Engineer: The target is a phage integrase SAM-like domain-containing protein from Muribaculaceae, possibly a single domain of it: MKKNTFKILYHIRGNYTNKDGKCPITVRIAVNGEYARINSTLAVEPELWDVKAGKAIGRSAKVLEINKRLEDMRVVLKEHYYDILNRHGYVTAEMVKNAFTGVTAKEESLVPLYLQHLEDTKKLVGLSKADPTYRKYERMYRRVVEFMKKKYNITDIPLREIKTSFITDLEFFLRTEYKYSQNTTYKCTGGKTMRKWEG

The starting design is an 88-residue minibinder: MKIEFYKLIEKFEKFMEKLMEDDDDELLEKFEKEFEKFEKKFEEHIKELEKYIEEHGDDDAKEDIQDMFKQFAKLKIKFIFVFGFIFD

How does it sit?

Analyst: All structures and binding effects here are computed predictions, not laboratory measurements. The binder's third helix lays I77, I80, F81 and F83 against a largely hydrophobic target surface including L110, Y114, Y137 and I167. Its second helix makes polar contacts with target K163, T164 and R175, and its tail reaches target Y180.

Engineer: Mutations are always in the binder, and their contact partners in the target. Any binding penalty from E50A, K76E and F87I? E50 has no stable partner, K76 hydrogen-bonds to the I162 backbone, and F87 rests against E171, L174, R175 and Y180.

Analyst: Yes, a large predicted penalty, so the starting design remains the parent. No reliable pose emerges, leaving no contacts to explain it.

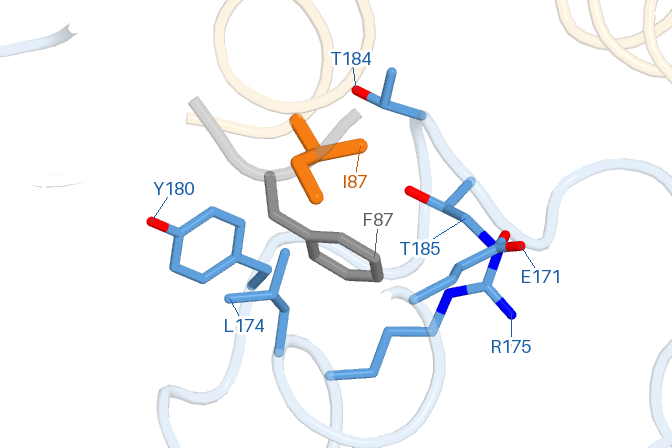
F87I near target E171, L174, R175 and Y180, with the old side chain gray, the new one orange and target residues blue. The close-ups each come from a single predicted structure, whose polar contacts are dashed; some don't hold up in repeat predictions, and the text doesn't count them.

Engineer: Is F69H with G84A an upgrade? F69 has no regular contact, and G84 grazes K136 and M140.

Analyst: Yes, a predicted upgrade, and the new parent. H69 hydrogen-bonds to R160, while A84 nestles against K136, Y137 and M140. Alanine may fill a small gap and steady the helix, though either mutation could be responsible.

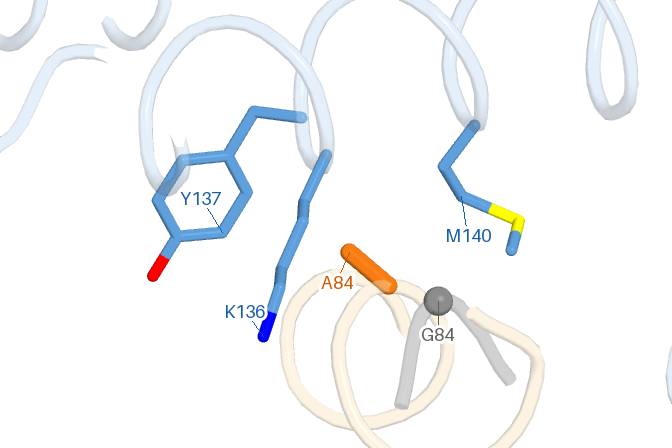
G84A beside target K136, Y137 and M140.

Engineer: How would D25E, K76V and F85L change engagement with the target? D25 salt-bridges R175, K76 holds I162, and F85 lies against K136 and Y137.

Analyst: They strengthen modelled engagement and carry forward. E25 keeps the bridge, L85 keeps Y137, and V76 touches I162 and I167 without the backbone hydrogen bond. Valine plausibly suits those isoleucines, but the whole pose also moves.

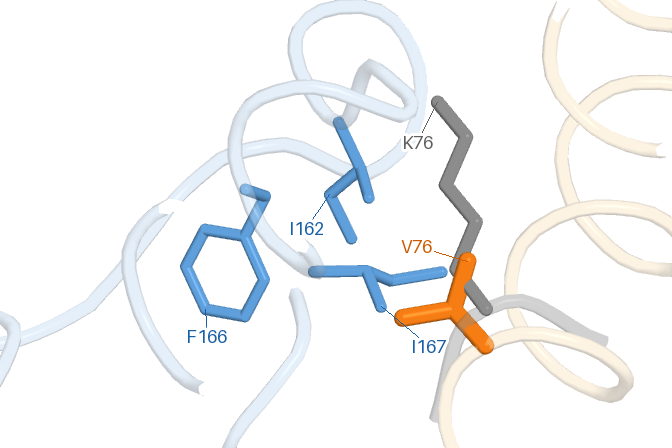
K76V among target I162, F166 and I167, with the old binder overlaid on the new pose.

Engineer: Evaluate E25Q, E39N and F81V: better binder, worse binder, or equivalent? E25 pairs with R175, E39 meets K163 and T164, and F81 spans Y114, H117, L118 and Y137.

Analyst: About equivalent in prediction, so the parent stays. Q25 loses its bridge, N39 still hydrogen-bonds to T164, and V81 retains only H117 and Y137. New contacts, including a bridge from binder E32 to R175, may compensate.

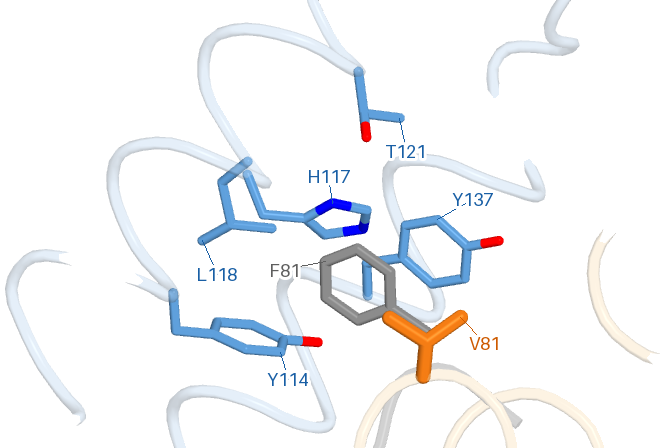
F81V facing target Y114, H117, L118 and Y137.

Engineer: Consider K70E, F72M and K74R. K70 salt-bridges E108 and touches L159, F72 meets I162, and K74 lies along L113 and H117. Do they raise, lower, or preserve binding?

Analyst: They lower predicted binding sharply and are dropped. E70 puts a negative charge beside E108, while M72 and R74 lose their partners. Repulsion and lost packing probably both contribute.

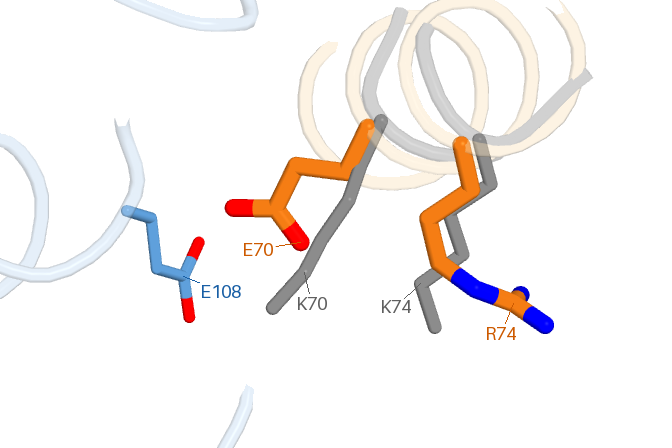
K70E and K74R with target E108, the old binder overlaid on the new pose.

Engineer: Describe the change in predicted affinity from E36R, E39D and F87V. E36 brushes T164, E39 hydrogen-bonds to it, and F87 contacts E171, L174, R175 and Q182.

Analyst: Predicted affinity falls, and the parent stands. R36 finds no partner and D39 keeps the T164 bond. V87 touches only Y180, losing backbone hydrogen bonds to R143 and S181. Valine may be too short to seat the tail.

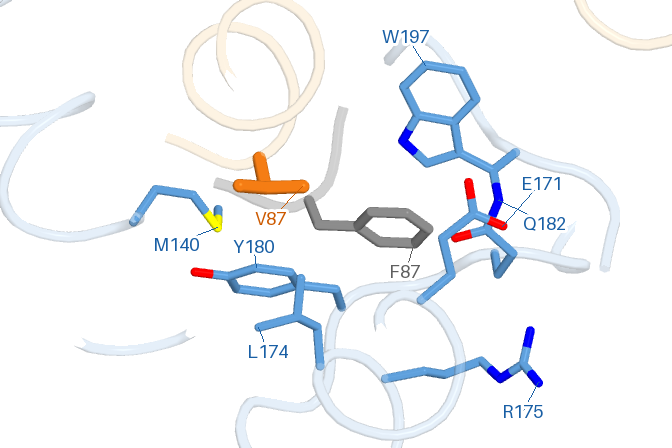
F87V near target E171, L174, R175, Y180 and Q182.

Engineer: Any binding penalty from D24N, L28M and K70H? D24 and L28 lack stable contacts, while K70 meets E108 and L159.

Analyst: Yes, a predicted penalty, so none is kept. N24 and M28 remain unengaged, and H70 retains only L159. Histidine is mostly neutral, making the lost E108 salt bridge the likeliest cause.

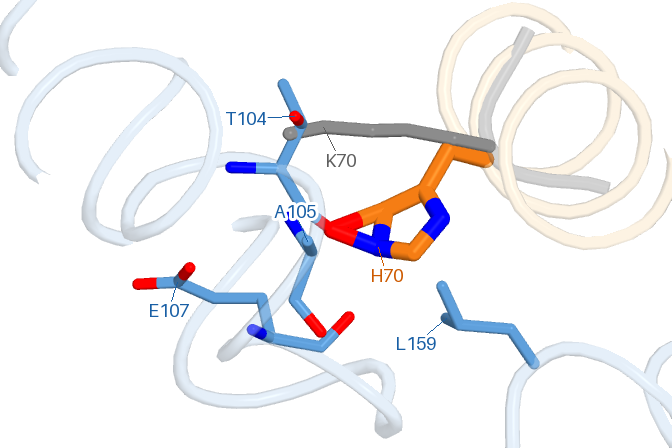
K70H near target E107 and L159, with the old binder overlaid on the new pose.

Engineer: Is the trial with E39K, I77V and A84I an upgrade? E39 bonds to T164, I77 contacts L110, L113, Y114 and H117, and A84 meets K136, Y137 and M140.

Analyst: No, a large predicted downgrade, and it is discarded. K39 loses the hydrogen bond, and the shorter V77 misses L110. I84 keeps alanine's neighbours, but its bulk may displace the helix.

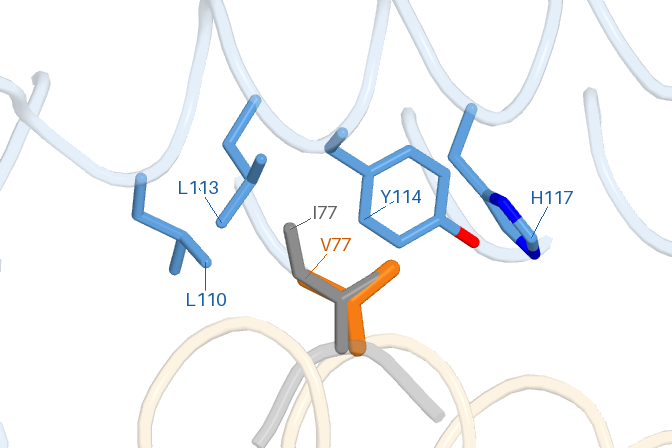
I77V beside target L110, L113, Y114 and H117.

Engineer: How would I77M, A84V and F87Y change engagement? I77 reaches L110, A84 touches Y137, and F87 sits by L174 and R175.

Analyst: They greatly weaken modelled engagement, so the parent holds. M77 loses L110, V84 loses Y137, and Y87 rests only on S181. Crowding at 84 is again plausible, though this trial cannot isolate it.

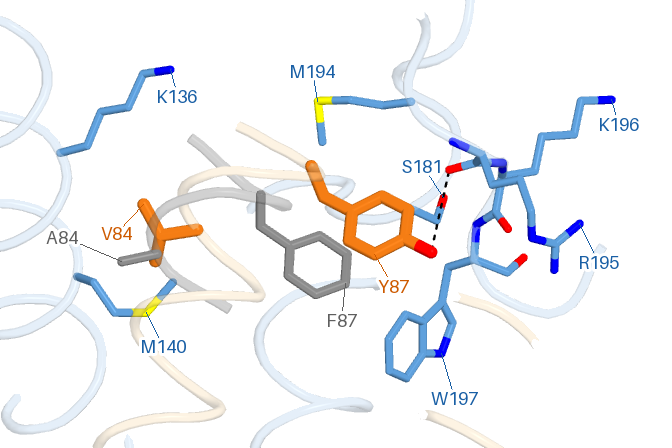
F87Y and A84V with target K136, M140 and S181.

Engineer: Evaluate A73V with F79W: better, worse, or equivalent? A73 touches L159, and F79 touches I167.

Analyst: A worse binder by prediction, and not retained. V73 adds L113 and I162, and W79 keeps I167. However, binder A84 loses K136 and F87 loses its R143 bond, suggesting that extra bulk tilts the helix.

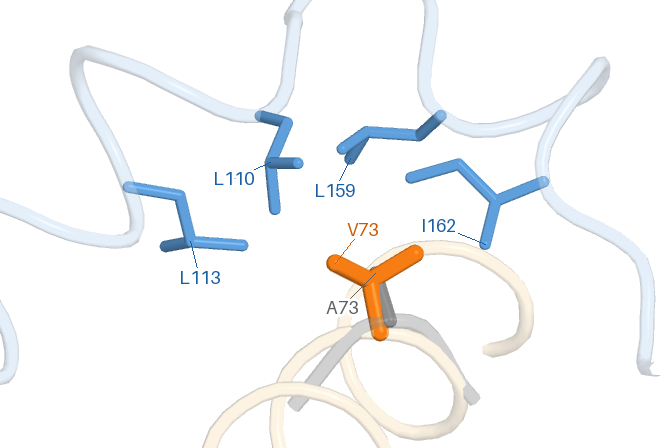
A73V among target L110, L113, L159 and I162.

Engineer: Consider E36K, E43R and F87L. E36 skims T164, E43 salt-bridges K163, and F87 contacts E171, L174, R175 and Q182. Do they raise, lower, or preserve binding?

Analyst: They raise predicted binding, giving a new parent. K36 still skims T164, and R43 hydrogen-bonds to the backbones of R160 and I162. L87 lies along Y180, S181 and Q182, with a backbone bond to S181. Arginine's reach may help, and leucine may fit this loop better than isoleucine, valine or tyrosine, though each came with other mutations.

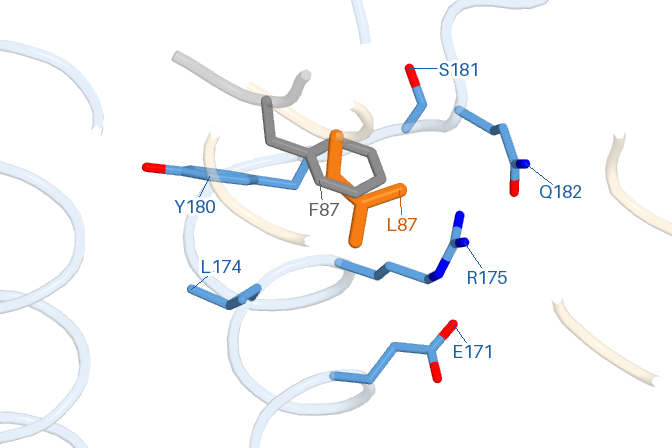
F87L beside target Y180, S181 and Q182.

Engineer: Describe the change in predicted affinity from K36E, A73L and F81N. K36 grazes T164, A73 meets L159, and F81 covers Y114, H117, L118 and Y137.

Analyst: Predicted affinity falls, so the parent stays. E36 settles against T164, L73 spreads toward L110 and L113, and N81 hydrogen-bonds to Y114 and H117. Those bonds may not repay burying a polar group, and leucine may crowd position 73.

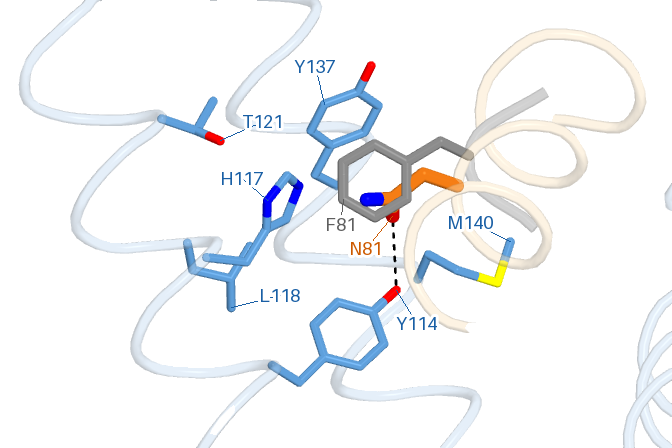
F81N facing target Y114, H117, L118 and Y137.

Engineer: Any binding penalty from E32A and K36L? E32 sits near the like-charged E171, and K36 just reaches T164.

Analyst: Yes, a large predicted penalty, and both are dropped. A32 meets W197, L36 meets T164, and binder D23 and F35 lose contacts as the pose moves. Removing repulsion would ordinarily help, and the contacts don't explain so large a loss.

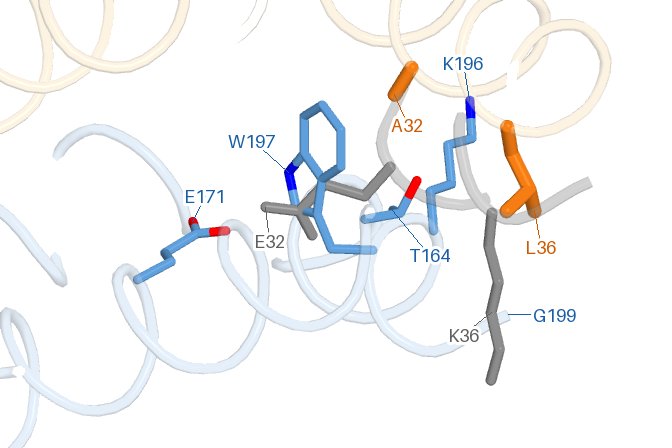
E32A and K36L with target T164, E171 and W197.

Engineer: Are F35L, F83L and D88S an upgrade? F35 touches T164 and I167, F83 touches I167 and E171, and D88 salt-bridges R139.

Analyst: Yes, a predicted upgrade, and they carry forward. Both leucines give up I167 but keep their other partner. S88 exchanges the bridge for hydrogen bonds to N183 and the S181 backbone, which may secure the tail.

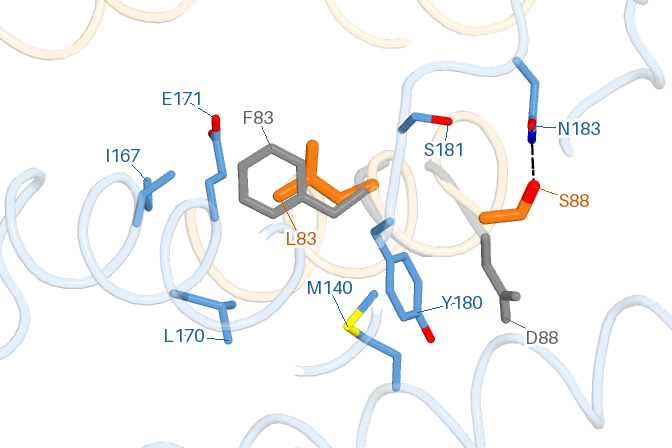
D88S and F83L with target I167, E171, S181 and N183.

Engineer: How would D22N, E25R and I77L change engagement? D22 brushes K187, E25 brushes Q182, and I77 contacts L110, L113, Y114 and H117.

Analyst: They weaken modelled engagement and are not kept. N22 and R25 have no lasting partners, and L77 loses H117. Isoleucine's particular branching may fit this surface best.

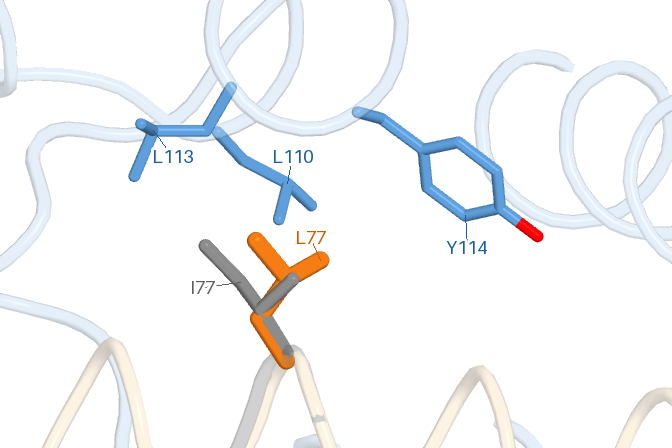
I77L near target L110, L113 and Y114, with the old binder overlaid on the new pose.

Engineer: Evaluate D23Q with S88D: better, worse, or equivalent? D23 contacts Q182 and K187, while S88 bonds to S181 and N183.

Analyst: Roughly equivalent in prediction, so the parent stands. Q23 disengages, while D88 recovers the R139 bridge and touches K136 and Y180. Either tail arrangement seems workable, which cautions against crediting serine alone for the earlier gain.

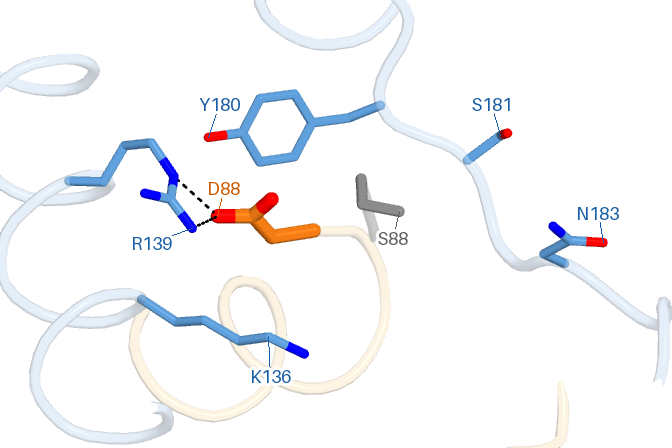
S88D among target K136, R139, Y180, S181 and N183.

Engineer: Which design is best overall?

Analyst: The one carrying D25E, F35L, E36K, E43R, F69H, K76V, F83L, G84A, F85L, F87L and D88S. It has a confidently modelled interface and is predicted to bind far better than the start: MKIEFYKLIEKFEKFMEKLMEDDDEELLEKFEKELKKFEKKFREHIKELEKYIEEHGDDDAKEDIQDMHKQFAKLVIKFIFVLALILS

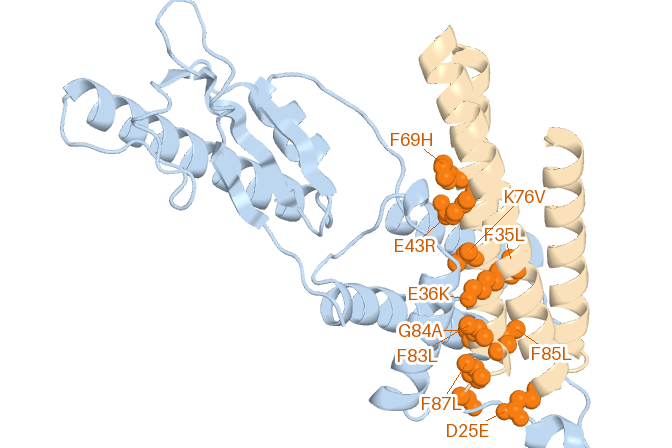
The final complex, with the target pale blue, the binder pale orange and side chains that differ from the start as orange spheres.

Engineer: What does this target want from a binder?

Analyst: The predictions favor a hydrophobic third helix, with binder V76, I77, I80 and F81 covering target I162, I167, L110, Y114 and Y137. Isoleucine seems preferred at 77, a nonpolar residue at 81, and alanine at 73 and 84. Around that core, they favor binder K70 against target E108, a hydrogen-bond acceptor at 39 for target T164, and binder R43 and H69 near target R160. In the tail, they favor leucine at 87, with serine or aspartate at 88.

They disfavor extra bulk at binder 73 or 84, losing the positive charge at 70, isoleucine, valine or tyrosine at 87, and E32A paired with K36L. Because the mutations come in groups, each single-position preference remains an inference.